Binding a MazG domain with a minibinder

An arginine in a target loop, just past a helix studded with alanines and glutamates, meets the starting binder backbone to backbone. The target is the NTP pyrophosphohydrolase MazG putative catalytic core domain-containing protein from Rhodobacterales, possibly a single domain of it, and the binder is a helical miniprotein of 92 residues. All structures and binding outcomes here are computed predictions, not measurements.

Target sequence: MRSVDELSDVSQQVSDIYASRFGIERDAVWHMAKLSEELGELQAAYLKLNGQGRTEASADALRGALEDEVADVFAQILLFARWQQIDIPEAVMRKWGQYLK

Starting binder: DKKREKYLSEIGAIALIVVYARAWDGSEEAFAYIKEAADRLLKLAKAVKEDGNPDYDDITILVKAQLLELATLAAKEGDYEIRDKMMEAKNN

Structure prediction before any mutation:
């Protein structure tokens, strides 16, 4: 079973490798750009899956691409939260959990 | 205020144009979407810079993020002229 902390660790390790390899400064501009990019890719993958785009991929491949973009968005959220020292489970339980008395 | 709302509205519109460019990647429509997004983003960046209002430093971060994102997309689509314009604007 994968926890939020485990996924945050994996995401950070991969990001560290890429940042070191390509000289990426992961500042506010970078984080905002990556969040926007990955969300846009997710939205585009969903449109393609529903016939609203250009693609040569099979339906199975489009489904796999959508799953990959969901993972990319979540990984970028995990990276941003770690960078900003946000405890995601605590924040979710505080903000959303309050409605589940 | 009204000017902040105008800037944020334009940021949102540009983001949606970019989604369509990604959905239609490799097509003539995608190149047209990228060009429109780039033109609007350059005008927005110029307007925010000329405003020079420190209350809009957060808007500047978002505009620079969009410039970086669109530069990346333009390069992926092979439009290196737009990539270079976006990066020049981001760095100035």
């Amino acid at each position: 079973m994968r926890s939020v902390d485990e996924l945050s660790d994996v995401s950070q390790q991969v990001s560290d490798i890429y940042a070191s390899r390509f000289g990426i400064e992961r500042d506010a501009v970078w984080h905002m750009a990556k969040l926007s990019e990955e969300l846009g890719e997710l939205q585009a993958a969903y449109l393609k899956l529903n016939g609203q785009g250009r693609t040569e991929a099979s339906a199975d491949a489009l489904r796999g691409a959508l799953e990959d973009e969901v993972a990319d968005v979540f990984a970028q959220i995990l990276l941003f939260a770690r960078w900003q020292q946000i405890d995601i489970p605590e924040a979710v339980m505080r903000k959303w959990g309050q409605y589940l008395k | 205020d009204k000017k902040r709302e105008k800037y944020l509205s334009e940021i949102g519109a540009i983001a949606l144009i970019v989604v369509y460019a990604r959905a239609w990647d490799g097509s003539e429509e995608a190149f047209a979407y990228i060009k429109e997004a780039a033109d609007r983003l350059l005008k927005l960046a110029k307007a925010v810079k000329e405003d020079g209002n420190p209350d809009y430093d957060d808007i500047t971060i978002l505009v620079k993020a969009q410039l970086l994102e669109l530069a990346t997309l333009a390069a992926k689509e092979g439009d290196y002229e737009i990539r270079d314009k976006m990066m020049e604007a981001k760095n100035n």

Each trial mutates the incumbent, meaning the best binder so far.

1. Binder residues A15 in helix 1 and Q66 in helix 3 have no lasting contact with the target. How does A15K+Q66E compare with the starting design on predicted binding? Prediction: It comes out ahead and becomes the incumbent. K15 hydrogen-bonds to target S36, E66 grazes the same serine, and binder A65 gains contact with target V29. Giving the serine polar partners may help, but neither mutation can be credited alone.

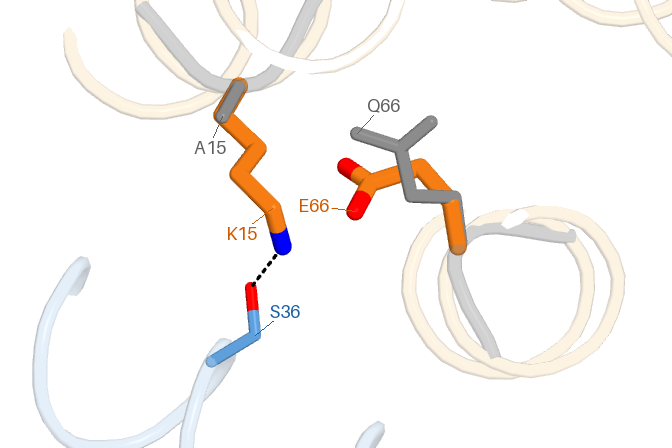
A15K+Q66E beside target S36, with old side chains in gray, new ones in orange and the target's residue in blue. The close-ups each come from a single predicted structure, whose polar contacts are dashed; the text goes by what most predictions agree on, which may be fewer bonds.

2. In binder helix 3, L62 rests against target M32, while E69 hydrogen-bonds to target S36 and touches target E37. Is it true that L62F+E69Y leaves modelled binding unaffected? Prediction: No, it drops sharply, and the incumbent stays. F62 still meets M32, and Y69 keeps E37 but loses S36. Contacts also shift around binder R22, which ends up near the like-charged target K48. The larger rings may crowd the interface, though either one could be responsible.

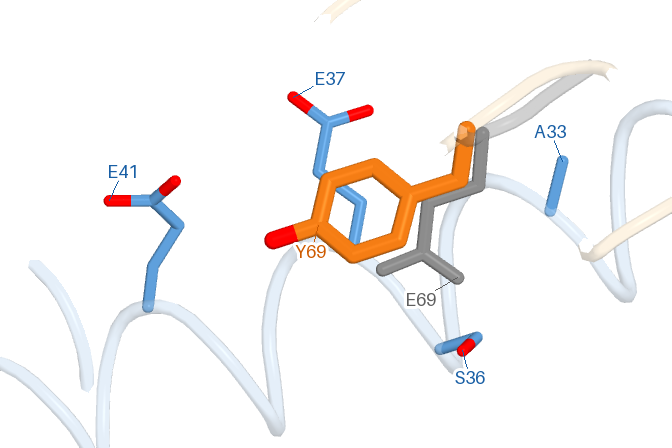
E69Y with target A33, S36, E37 and E41.

3. Binder E69 thus keeps its hydrogen bond to target S36 and its place against target E37. Does predicted binding go down after E69V? Prediction: No, it goes up, and the mutation is kept. V69 sits against target A33 and E37, and binder I61 gains target V29, although positions 15 and 69 both lose their hydrogen bonds to S36. A compact nonpolar side chain probably suits the alanine surface while removing a negative charge from beside E37.

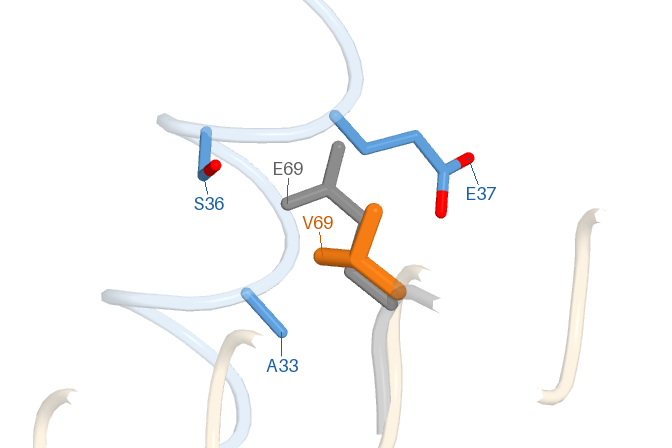
E69V with target A33, S36 and E37.

4. Binder D25, in the loop after helix 1, forms a salt bridge with target K48 and a backbone hydrogen bond with target R54. Does D25P improve computed binding? Prediction: No, it is worse, and the incumbent stands. Proline touches K48 and preserves the bond to R54, but it has no charge to pair with the lysine, which is the likely cost.

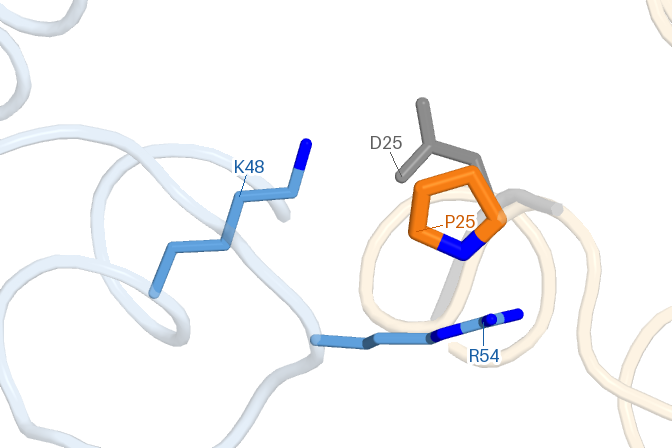
D25P with target K48 and R54.

5. Binder T72, in helix 3, only brushes target E37, while binder D25 engages target K48 and R54. Does D25P+T72D disrupt the modelled association? Prediction: Yes, it weakens, and neither mutation is kept. P25 loses both the salt bridge and the bond to R54, which binder G26 picks up, and D72 puts an acid near E37. That repulsion may contribute, but the proline is already unfavorable by itself.

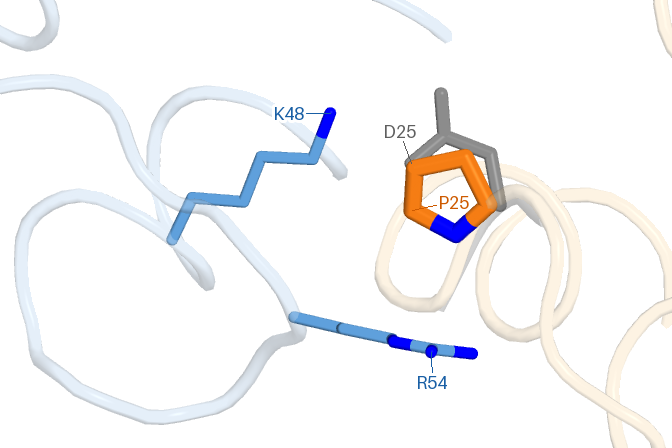
D25P, from the double mutant, with target K48 and R54.

6. In the incumbent, Y20 of helix 1 lies against target L47, and E66 now hydrogen-bonds to target S36. How does Y20V+E66K stack up on predicted binding? Prediction: It falls far behind and is discarded. The binder cannot be placed reliably on the target, so there are no new contacts to explain the loss. Shrinking the side chain beside L47, reversing the charge at 66, or both could be the cause.

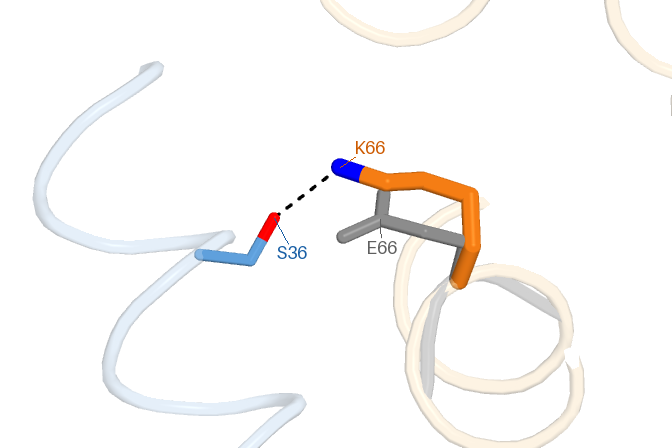
E66K with target S36.

7. Binder R22, in helix 1, forms a salt bridge with target E41 and touches target A44. Would R22Y leave computed binding unchanged? Prediction: No, it falls steeply, so the arginine stays. Y22 lies against target G40 and E41 without a salt bridge. Binder W24 loses target R54, while binder K15 regains its bond to target S36. A neutral ring seems a poor substitute for a positive charge facing this glutamate.

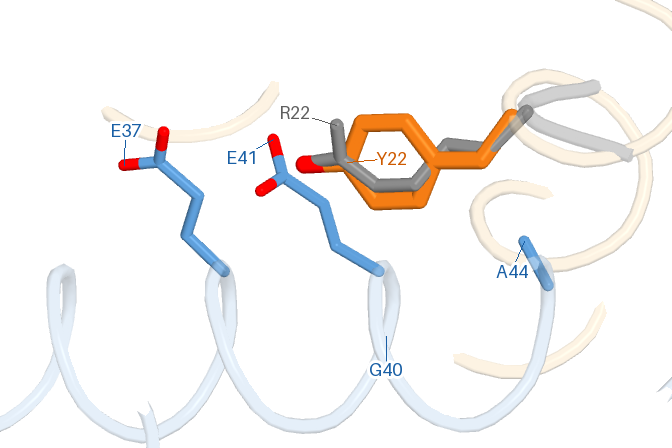
R22Y with target E37, G40, E41 and A44.

8. Binder D25 pairs with target K48 and bonds to target R54. Is binding expected to decline with D25N? Prediction: Yes, it declines, and the aspartate stays. N25 keeps the backbone bond to R54 but offers K48 a hydrogen bond in place of the salt bridge. Because asparagine is nearly the same shape as aspartate, the result points to charge as the useful property.

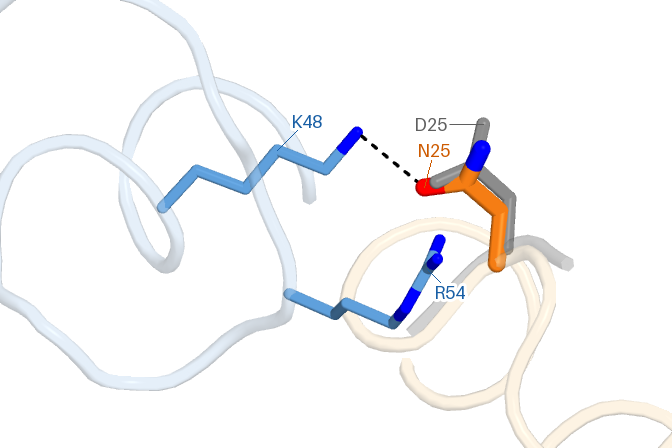
D25N with target K48 and R54.

9. Binder T72 makes only glancing contact with target E37. Does T72N give better predicted binding? Prediction: Yes, it improves, and this variant becomes the incumbent. N72 hydrogen-bonds to E37. Its amide can donate to the carboxylate without adding negative charge, which probably suits this spot better than the shorter threonine or the aspartate of trial 5.

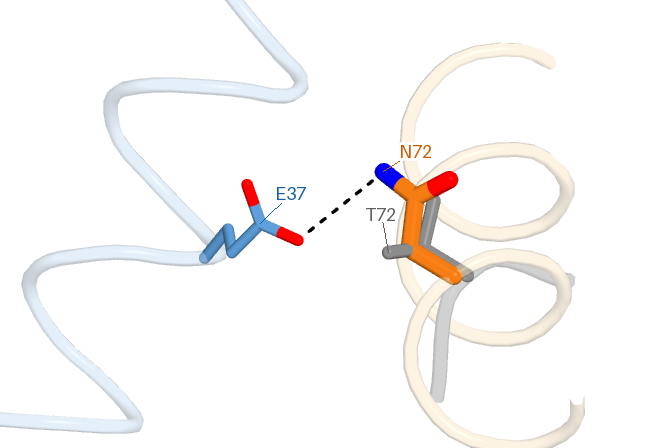
T72N with target E37.

10. Binder K46, in helix 2, has no persistent partner on the target. Does K46Q disrupt the computed association? Prediction: No, it is about the same, and the incumbent is retained. Q46 also stays clear of the target, which presumably explains why losing the charge matters little.

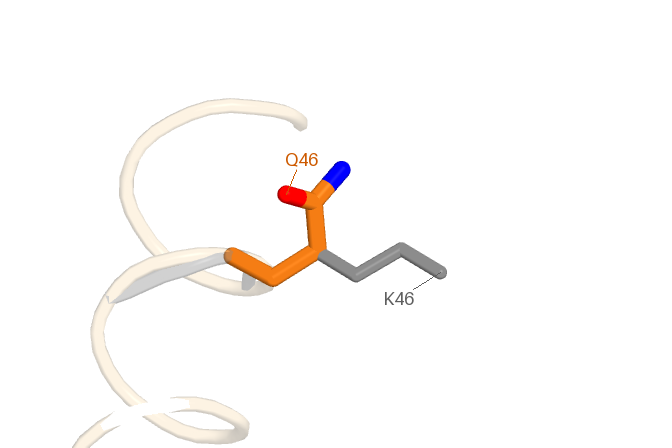
K46Q, with no target residue near enough to draw.

11. Binder A65, in helix 3, nestles against target M32 and A33. Where does A65L stand against the incumbent on modelled binding? Prediction: Far behind, so the alanine stays. No dependable bound arrangement emerges, leaving the cause uncertain. Most plausibly the helices approach so closely here that a methyl group fits and a leucine forces them apart.

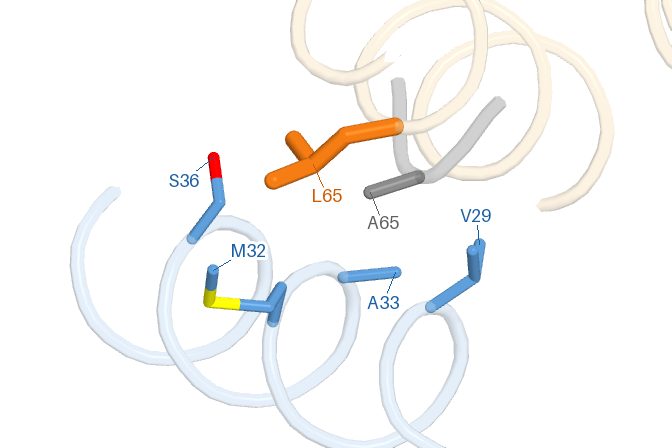
A65L with target V29, M32, A33 and S36.

12. Binder R22 pairs with target E41 and leans on target A44. Is predicted binding indifferent to R22D? Prediction: No, it drops greatly, and the mutation is rejected. D22 still touches A44, and binder V19 gains target G40, but an acid now faces E41. Attraction has likely turned to repulsion, and together with R22Y this suggests that the salt bridge is important.

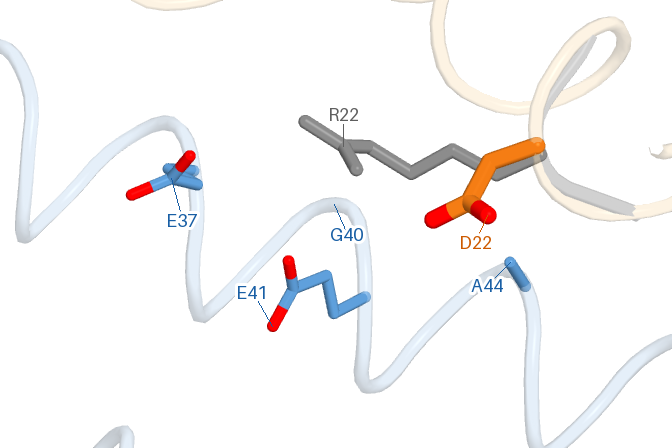
R22D with target E37, G40, E41 and A44.

13. Binder D25 has its salt bridge to target K48 and its backbone bond to target R54. Does D25E lower computed binding? Prediction: No, it stays roughly level, and the incumbent is unchanged. E25 preserves both interactions and also rests against K48. Set beside proline and asparagine, this suggests that negative charge matters more here than exact length.

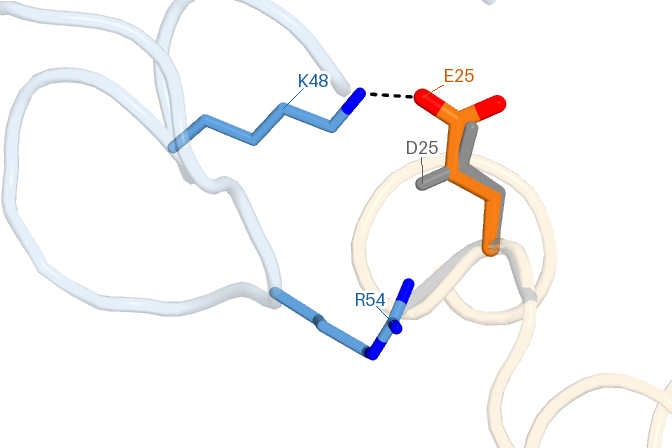
D25E with target K48 and R54.

14. Binder Y80, in helix 4, makes no regular contact with the target, whereas binder D25 holds target K48 and R54. Is D25E+Y80F expected to bind better? Prediction: No, about the same, and neither mutation is adopted. E25 again maintains the salt bridge and backbone bond, and F80 finds no partner, so the interface chemistry appears little altered.

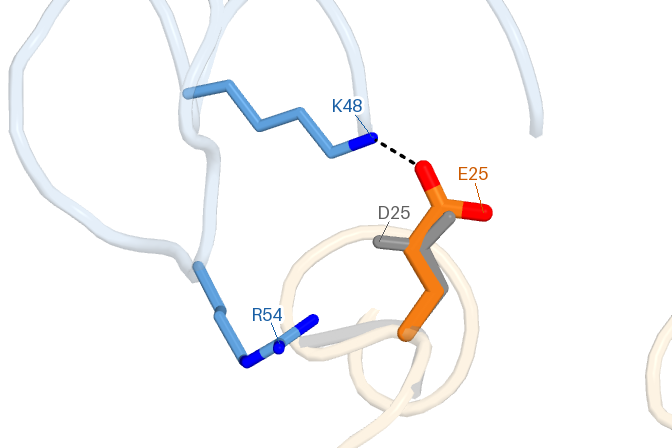
D25E, from the double mutant, with target K48 and R54.

15. Binder D57 belongs to helix 3 but has no stable contact with the target. Does D57A disturb the modelled association? Prediction: No, it is essentially unaffected, and the incumbent remains. A57 does not engage the target either. This acid seems dispensable for the interface because, unlike binder D25, it has no partner there.

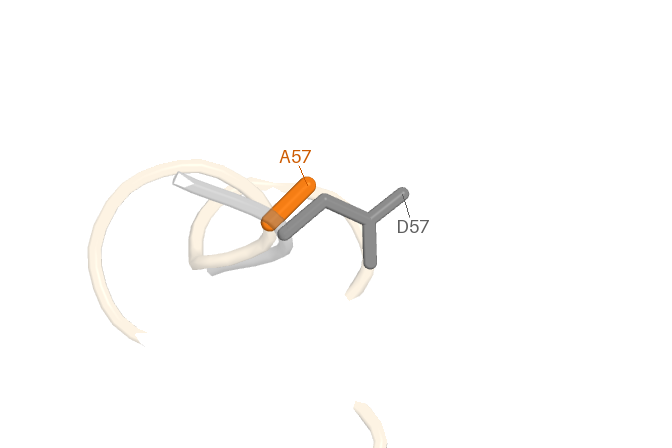
D57A, with no target residue close enough to show.

16. Binder D51, in helix 2, does not consistently touch the target. How does D51A compare with the incumbent on predicted binding? Prediction: Roughly level, and it is not carried forward. A51 gains no contact, so there is apparently little to win or lose at the interface.

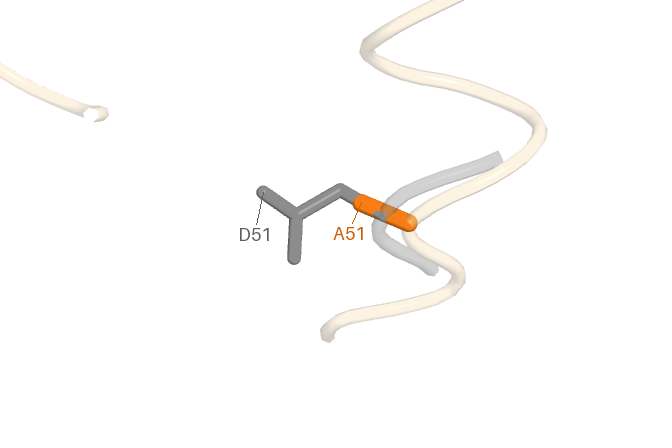
D51A, with no target residue within drawing range.

17. Binder Y80 sits in helix 4 without a regular target partner. Is it true that Y80F alone leaves computed binding unaffected? Prediction: Yes, essentially, and the incumbent holds. F80 likewise stays off the target, suggesting that the tyrosine hydroxyl adds little to the association, in agreement with trial 14.

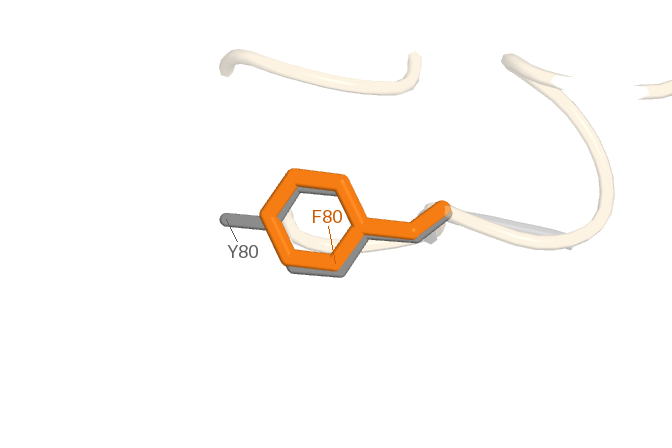
Y80F, with no target residue nearby to draw.

The best design is the incumbent from trial 9, carrying A15K+Q66E+E69V+T72N. It is predicted to bind far better than the start, and its interface is modelled with confidence.

Final binder: DKKREKYLSEIGAIKLIVVYARAWDGSEEAFAYIKEAADRLLKLAKAVKEDGNPDYDDITILVKAELLVLANLAAKEGDYEIRDKMMEAKNN

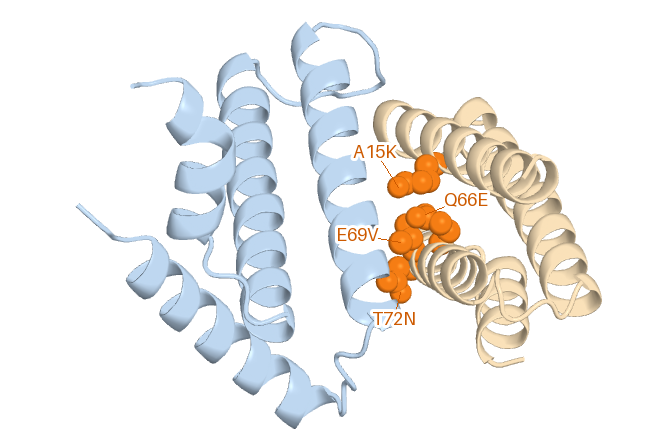
The final complex, with the target in pale blue, the binder in pale orange and the side chains that differ from the start as orange spheres.

The predictions favor a binder that answers this target's charges: arginine at binder position 22 for target E41, and either aspartate or glutamate at 25 for target K48. Along binder helix 3, they favor a small alanine at 65 against target M32 and A33, a compact nonpolar valine at 69 against target A33 and E37, and a neutral hydrogen-bond donor, asparagine, at 72 for E37. Binder K15 and E66 are favored as a pair, although only E66 bonds to target S36 in the final model.

The rest of the modelled interface is not tested by single mutations. Binder V19, Y20, A23 and W24 cover the target from Q43 to the R54 loop, while binder I61, L62, K64 and L68 cover the nonpolar patch of target A28, V29, M32 and A33. The mutations tried at binder positions 46, 51, 57 and 80 make little predicted difference.

The predictions argue against removing the charge at binder position 22 or 25 and against adding bulk at 65. They also disfavor L62F+E69Y and Y20V+E66K as combinations and, more tentatively, an acid placed beside target E37.